The target was a DUF2188 domain-containing protein from Alphaproteobacteria.

Target sequence: MDGSPTKSRYYVVYDDGAWMIQCDGENSEPYMYRNDAFRDAVALAHLDGRNGRLADVIVQSEDDLFRPGWDSTRDSYPPPLVPEH

Starting binder sequence: SLTAFERKLMLARAGFVYYYIKQEYRFFRENGLEGSKEYRVFLAFARENAAKIERVFEKLGMKPDDPLVKEVRSAFKKILQ

Predicted structure:
């Protein structure tokens, strides 16, 4: 099969009162907190990286703009752990 | 039945818990805290989650020779013994 490089991109988005992870038209269950969705999105991207695939996480910020949050080529895993409230 | 995305997320979540436990184990060991009550509480947590992660492997039909399964089992054998 064609081995063309593909990059998995996980979006952490806010929609209709909840956070979710979106990738390739698929949505996760809803999350109450962005940080929980982000943590799971990074875990997904890291799993792809273990399998030799490029992956990143793009996060919707407080200003509704999307910004890079994590990238398999530049960021370590796990990201620094901060206690949740 | 779970979709492919849901299966992947389930595995990714198990992986996060595994890496967290590895990081905590390293902390206790590097600081000489294996005799503490906090370490015994940690081991109980690790044991509980080792069982949960095994159930995830079973539910997802993952083979014993899968590199992640081998890594996780080897690590928990070390941590819990």
């Amino acid at each position: 099969m064609d081995g063309s490089p593909t990059k998995s991109r996980y979006y952490v988005v806010y929609d209709d009162g909840a956070w979710m992870i979106q990738c390739d038209g698929e949505n996760s269950e809803p999350y109450m907190y962005r940080n929980d969705a982000f943590r799971d999105a990074v875990a997904l991207a890291h799993l792809d990286g273990r399998n030799g695939r490029l992956a990143d996480v793009i996060v919707q910020s407080e200003d509704d703009l999307f910004r890079p949050g994590w990238d398999s080529t530049r960021d370590s895993y796990p990201p620094p752990l901060v206690p949740e409230h | 039945s779970l979709t492919a995305f849901e299966r992947k997320l389930m595995l990714a979540r198990a992986g996060f818990v595994y890496y967290y436990i590895k990081q905590e184990y390293r902390f206790f060991r590097e600081n000489g805290l294996e005799g503490s009550k906090e370490y015994r509480v940690f081991l109980a947590f690790a044991r509980e989650n080792a069982a949960k992660i095994e159930r995830v492997f079973e539910k997802l039909g993952m083979k014993p020779d899968d590199p992640l399964v081998k890594e996780v089992r080897s690590a928990f054998k070390k941590i819990l013994q």

Nothing was measured at the bench, and all structures and effects on binding are computed predictions.

## Mutant 1: F5Y

The binder edit F5Y left predicted affinity essentially unchanged. F5, on helix 1, had rested against target I21, E26, N27, S28 and L44, and tyrosine kept only S28 and L44. Elsewhere, binder F16 reached target P78, while binder R13 lost its hydrogen bond to target Y31. Either aromatic ring appeared acceptable, and F5 stayed.

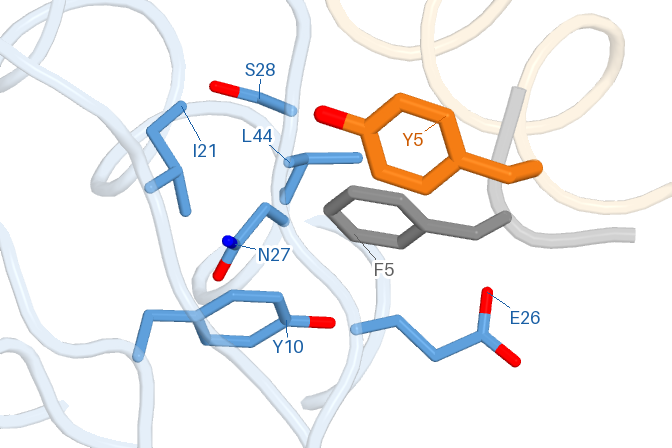
F5Y, with the old side chain in gray, the new one in orange, and target Y10, I21, E26, N27, S28 and L44 in blue. Each close-up shows one of several predicted models, with close polar atoms joined by dashes; only those that persist from model to model count as bonds in the text.

## Mutant 2: L9G and A12I

Together, L9G and A12I sharply decreased predicted affinity. Binder L9 had lain against target D40 and L44, and binder A12 against target A43 and L44. The mutant could not be placed reliably on the target. Glycine may have weakened helix 1, or isoleucine may have crowded the target helix, but the effects could not be separated.

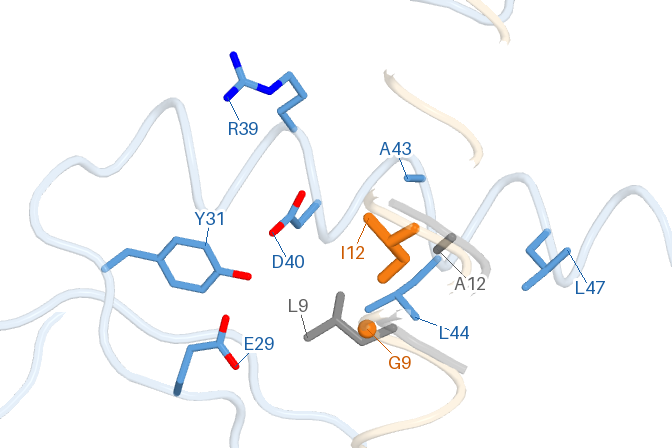
L9G and A12I laid onto the earlier design's pose, near target residues including D40, A43 and L44.

## Mutant 3: R13K

Predicted affinity increased with R13K. On helix 1, arginine had formed salt bridges with target E29 and D40 and a hydrogen bond with Y31. Lysine kept the E29 bridge and still leaned on D40, while binder L68 gained contact with target R50. A positive charge seemed to suit this acidic patch, though the local contacts did not explain lysine's advantage. R13K was carried forward.

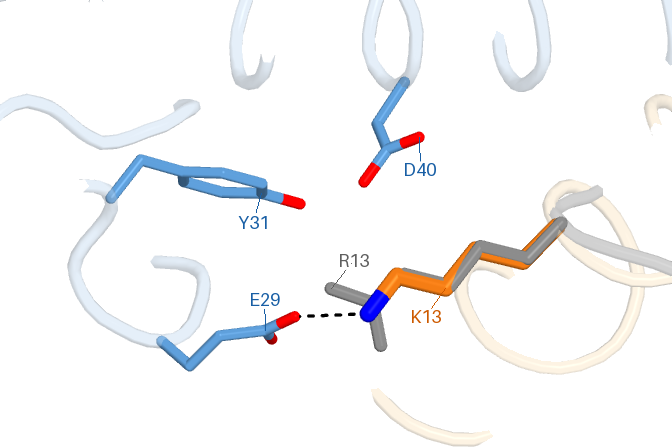
R13K with target E29, Y31 and D40.

## Mutant 4: L9I

L9I decreased predicted affinity relative to the best design so far. Isoleucine retained leucine's contact with target L44 and added S28, and binder F5 reached target Y10 and C23. However, binder Y20 and L68 lost target L81 and R50, respectively. Branching close to the backbone may have shifted how the binder sat, and L9 was retained.

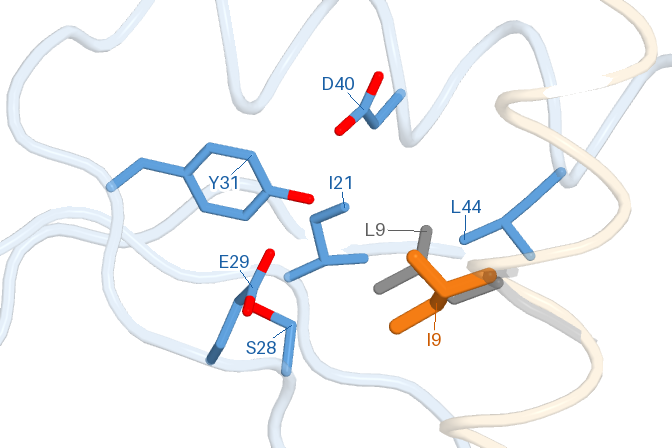
L9I among target residues including S28, D40 and L44.

## Mutant 5: P67E

P67E, on helix 3, made no appreciable difference to predicted affinity. Proline had only grazed target R50, and glutamate found no lasting partner despite its complementary charge. Binder Y20 also slipped off target L81. The edit was not kept.

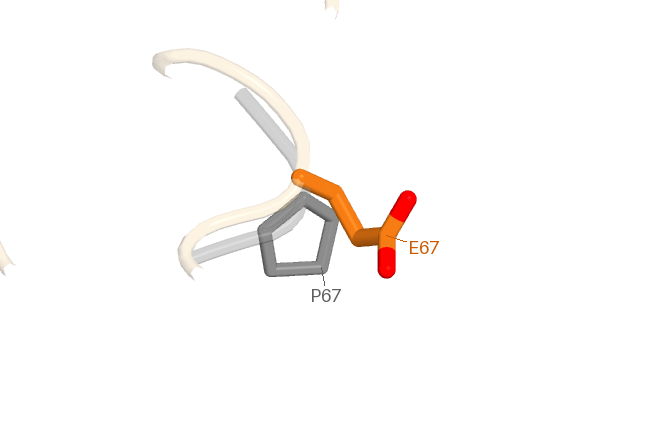
P67E, with no target residue close enough to be drawn.

## Mutant 6: Q23V and E71R

Combining Q23V with E71R caused a large decrease in predicted affinity. Binder Q23, on helix 1, had brushed target P78, while binder E71, on helix 3, had formed a salt bridge with target R50. No dependable arrangement of the mutant complex emerged. Repulsion between the new arginine and R50 was a plausible cause, although neither edit was tested alone.

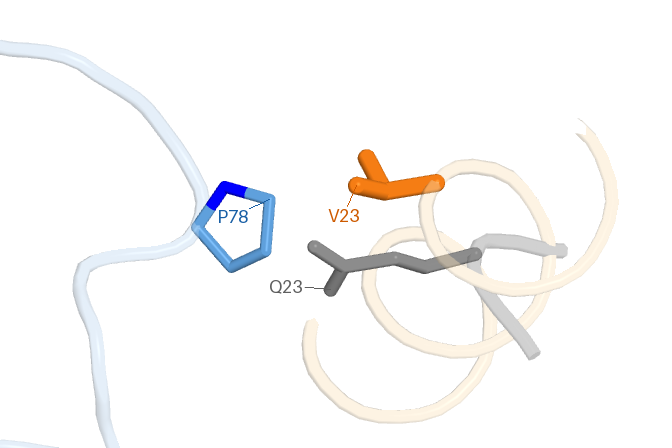
Q23V beside target P78.

## Mutant 7: R26E

Predicted affinity held steady with R26E. Neither side chain at this helix 1 position engaged the target consistently, which probably explained why a charge reversal was tolerated. Binder Q23 settled against target P78 without evident benefit, and R26 stayed.

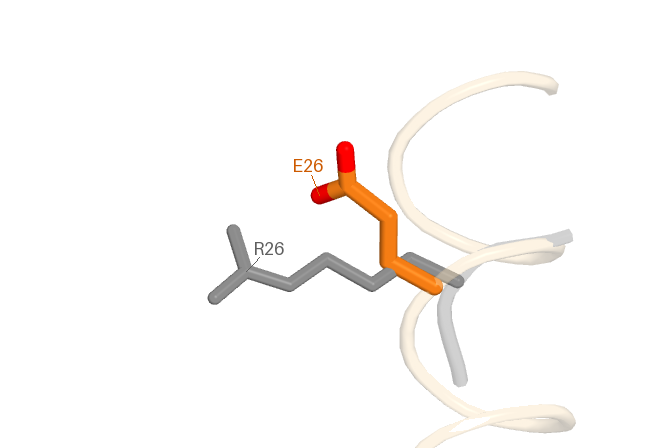
R26E, with no target residue near enough to show.

## Mutant 8: F16L

F16L greatly increased predicted affinity. On helix 1, phenylalanine had rested against target R39, whereas leucine reached R39, A43 and Y77. The smaller, branched side chain apparently fitted better between the target helix and the loop carrying Y77. Although binder F5 lost contact with target I21, this mutant, carrying R13K and F16L, became the best design so far.

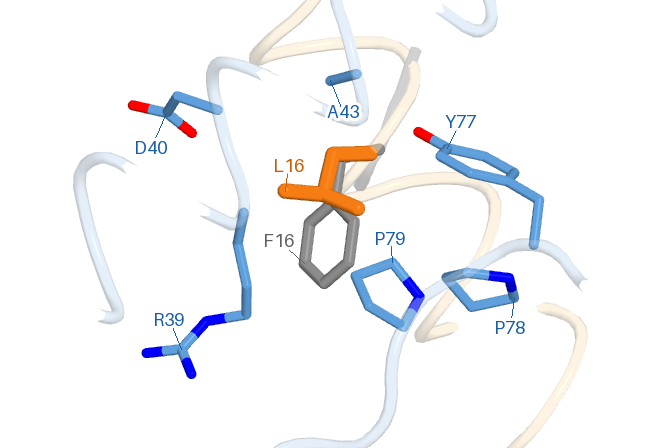
F16L with target R39, D40, A43, Y77, P78 and P79.

## Mutant 9: L68Q

A steep decrease in predicted affinity followed L68Q. Leucine on helix 3 had lain against target R50, but glutamine only skimmed target L47, and binder L16 lost target A43. A polar amide was probably a poor substitute in a spot suited to a hydrophobic side chain. L68 was retained.

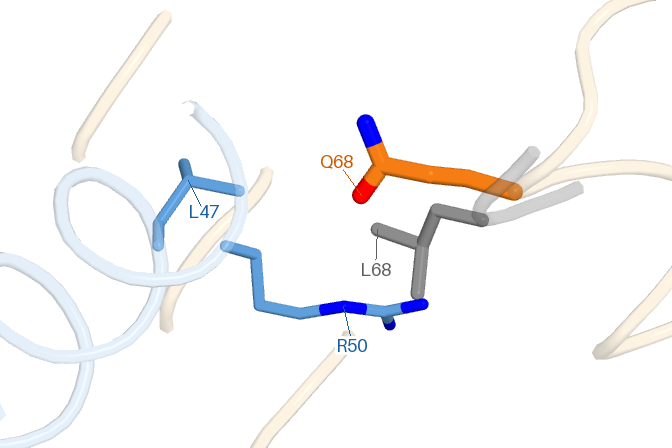
L68Q beside target L47 and R50.

## Mutant 10: L16M

With L16M, predicted affinity decreased substantially. Methionine preserved the contacts with target R39 and A43 but lost Y77, and binder Y20 no longer hydrogen-bonded to the backbone of target P79. Hydrophobicity alone thus seemed insufficient here, and leucine's shape may have supported the target loop better than a flexible, unbranched chain did. L16 stayed.

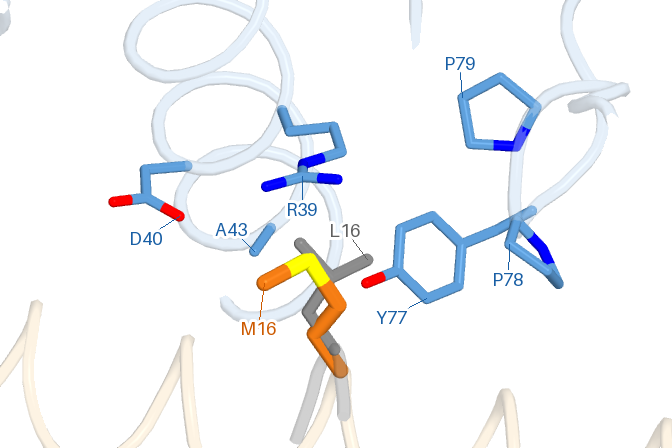
L16M among target residues including R39, A43, Y77 and P79.

## Mutant 11: Y20A

Y20A strongly decreased predicted affinity. From helix 1, tyrosine had lain against target P78 and L81 and hydrogen-bonded to the P79 backbone, while alanine made no persistent contact. Binder L16 also exchanged target Y77 for D40, and binder F5 regained target I21. Losing hold of the proline-rich loop was the likely cost, though the roles of ring and hydroxyl were not separated. The edit was dropped.

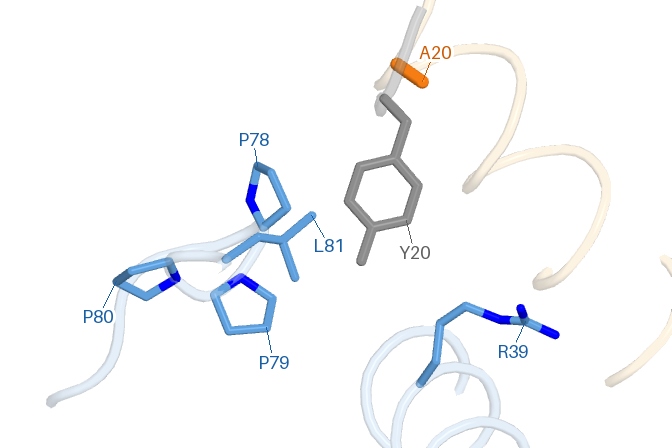
Y20A with target R39, P78, P79, P80 and L81.

## Mutant 12: L9A

Predicted affinity decreased markedly with L9A. Leucine had pressed against target L44, which alanine scarcely reached, and no other contacts changed. Taken with L9I, this suggested that the position needed both leucine's reach and its shape, so L9 remained.

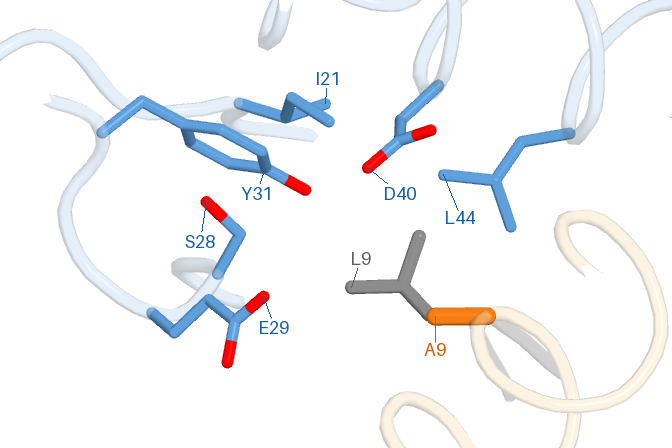
L9A with target I21, S28, E29, Y31, D40 and L44.

## Mutant 13: Y19A and A75G

The pair Y19A and A75G increased predicted affinity. Binder Y19, on helix 1, had contacted target H46, Y77 and P78 and hydrogen-bonded to R50, and alanine kept only Y77 and P78. Binder position 75, on helix 3, had no stable target contact before or after. Less bulk at position 19 may have eased the fit against the loop, but neither edit could be credited alone. Both joined R13K and F16L in the best design so far.

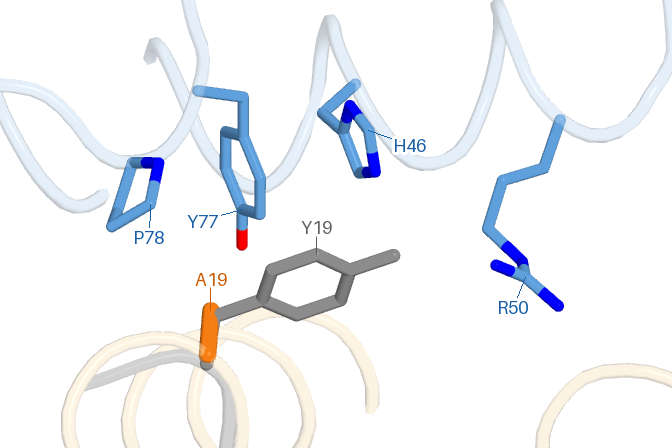
Y19A with target H46, R50, Y77 and P78.

## Mutant 14: K13R and L16Y

Introducing K13R with L16Y decreased predicted affinity by a wide margin. Arginine traded lysine's salt bridge with target E29 for one with D40 and a hydrogen bond to Y31. Tyrosine kept target R39 and Y77 and added P78 and L81, but lost A43. Binder L9 also gained target D40. Arginine at 13 and an aromatic ring at 16 had each been bettered earlier, so both edits may have contributed. Neither was kept.

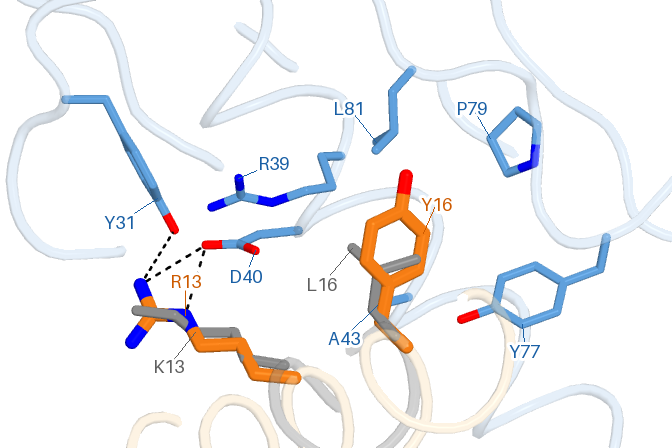
K13R and L16Y among target residues including Y31, D40, A43, Y77 and L81.

## Mutant 15: F5V

F5V brought a large decrease in predicted affinity. The ring had spanned target E26, N27, S28 and L44, whereas valine only brushed E26. Binder L9 and K13 gained a contact and a salt bridge, respectively, with target D40, and a backbone hydrogen bond linked binder L16 to target Y77. These apparently could not replace the broad aromatic surface, and F5 was retained.

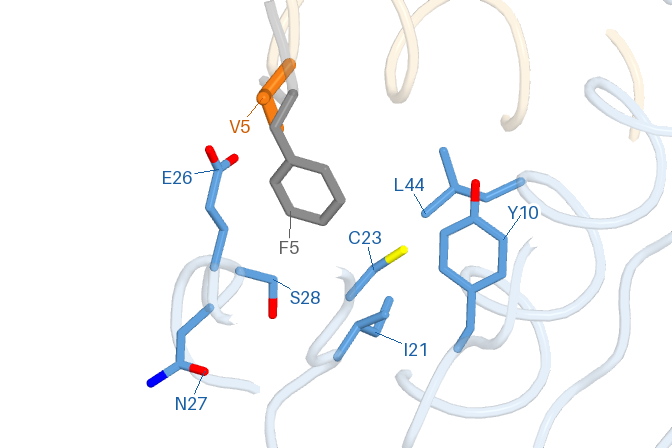
F5V among target residues including E26, N27, S28 and L44.

## Mutant 16: P67E

Made on the updated design, P67E again left predicted affinity about level. Glutamate, like proline, only grazed target R50, suggesting a peripheral position. A backbone hydrogen bond appeared between binder L16 and target Y77 without clear benefit, and the edit was set aside.

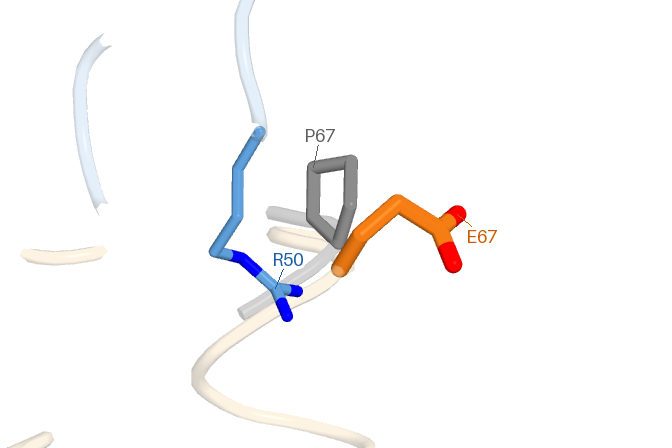
P67E beside target R50.

## Mutant 17: L68I

Little changed in predicted affinity with L68I. Leucine had rested on target R50, while isoleucine made only glancing contact with L47 and R50. Set against L68Q, this suggested that hydrophobic character mattered more here than close contact with R50. L68 stayed.

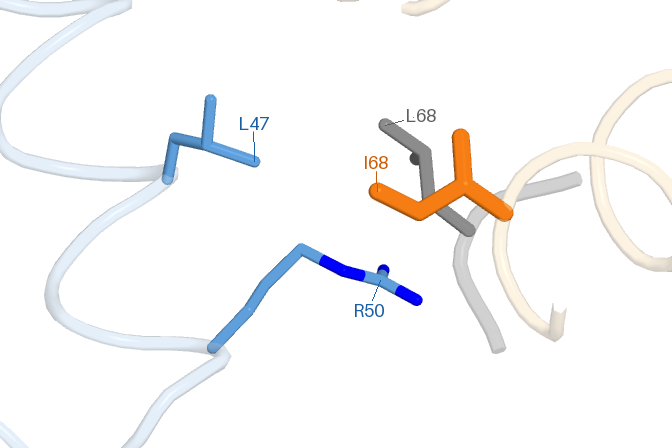
L68I with target L47 and R50.

## Mutant 18: E30A

E30A had no notable effect on predicted affinity. Neither glutamate nor alanine at this helix 1 position maintained contact with the target, consistent with a site outside the interface. The edit was not carried forward.

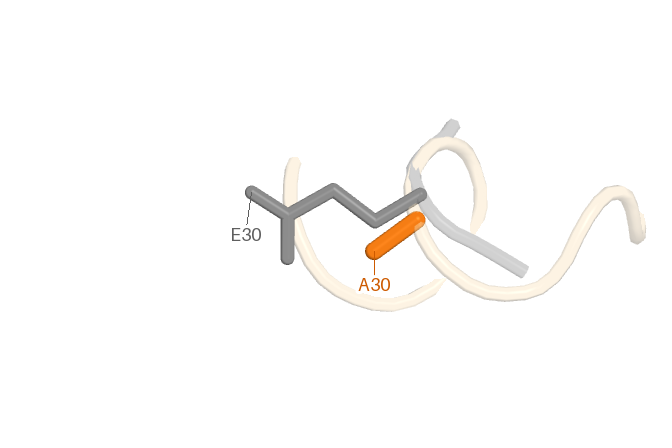
E30A, with no target residue within drawing distance.

## The final design and what the target wants

The best design overall was mutant 13, carrying R13K, F16L, Y19A and A75G. Its predicted affinity was far higher than that of the starting binder, and its interface was modelled with confidence.

Final binder sequence: SLTAFERKLMLAKAGLVYAYIKQEYRFFRENGLEGSKEYRVFLAFARENAAKIERVFEKLGMKPDDPLVKEVRSGFKKILQ

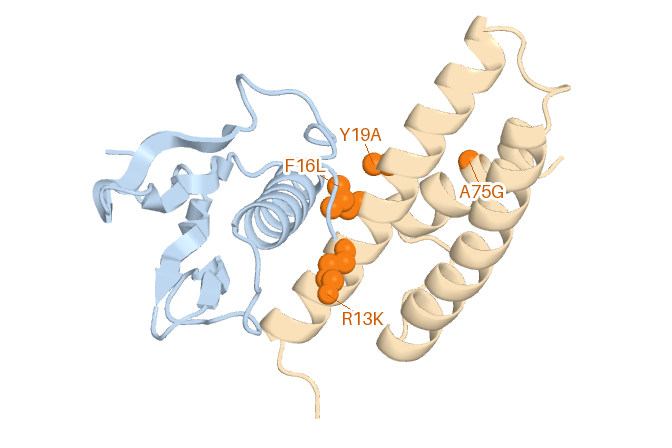
The whole final complex, with the target in pale blue, the binder in pale orange and the side chains that differ from the start as orange spheres.

The predictions favored a largely hydrophobic face on binder helix 1, shaped to the target helix and its neighboring loops. Around target L44, this meant an aromatic ring at binder position 5 and leucine at 9. The small binder residue A12 sat against target A43 and L44, though it was never edited alone. Binder K8 bonded to target Y10 and D48, and binder L11 met target L47, but neither was tested.

Further along the binder, the predictions preferred lysine over arginine at 13, facing target E29 and D40, and leucine at 16, between target R39, A43 and Y77. Tyrosine at 20 held the target's proline-rich loop, and alanine at 19 was favored when paired with glycine at 75. Helix 3 contributed leucine or isoleucine at 68 and a glutamate at 71 that bridged to target R50. The edits tried at binder positions 26, 30 and 67 mattered little.

The predictions argued against shrinking binder positions 5, 9 or 20, placing isoleucine at 9, using phenylalanine or methionine at 16, or putting polar glutamine at 68. Glycine at 9, isoleucine at 12, tyrosine at 16, valine at 23 and arginine at 71 were suspect only as members of pairs. Overall, predicted affinity appeared to depend more on side-chain shape and fit than on added hydrogen bonds or salt bridges.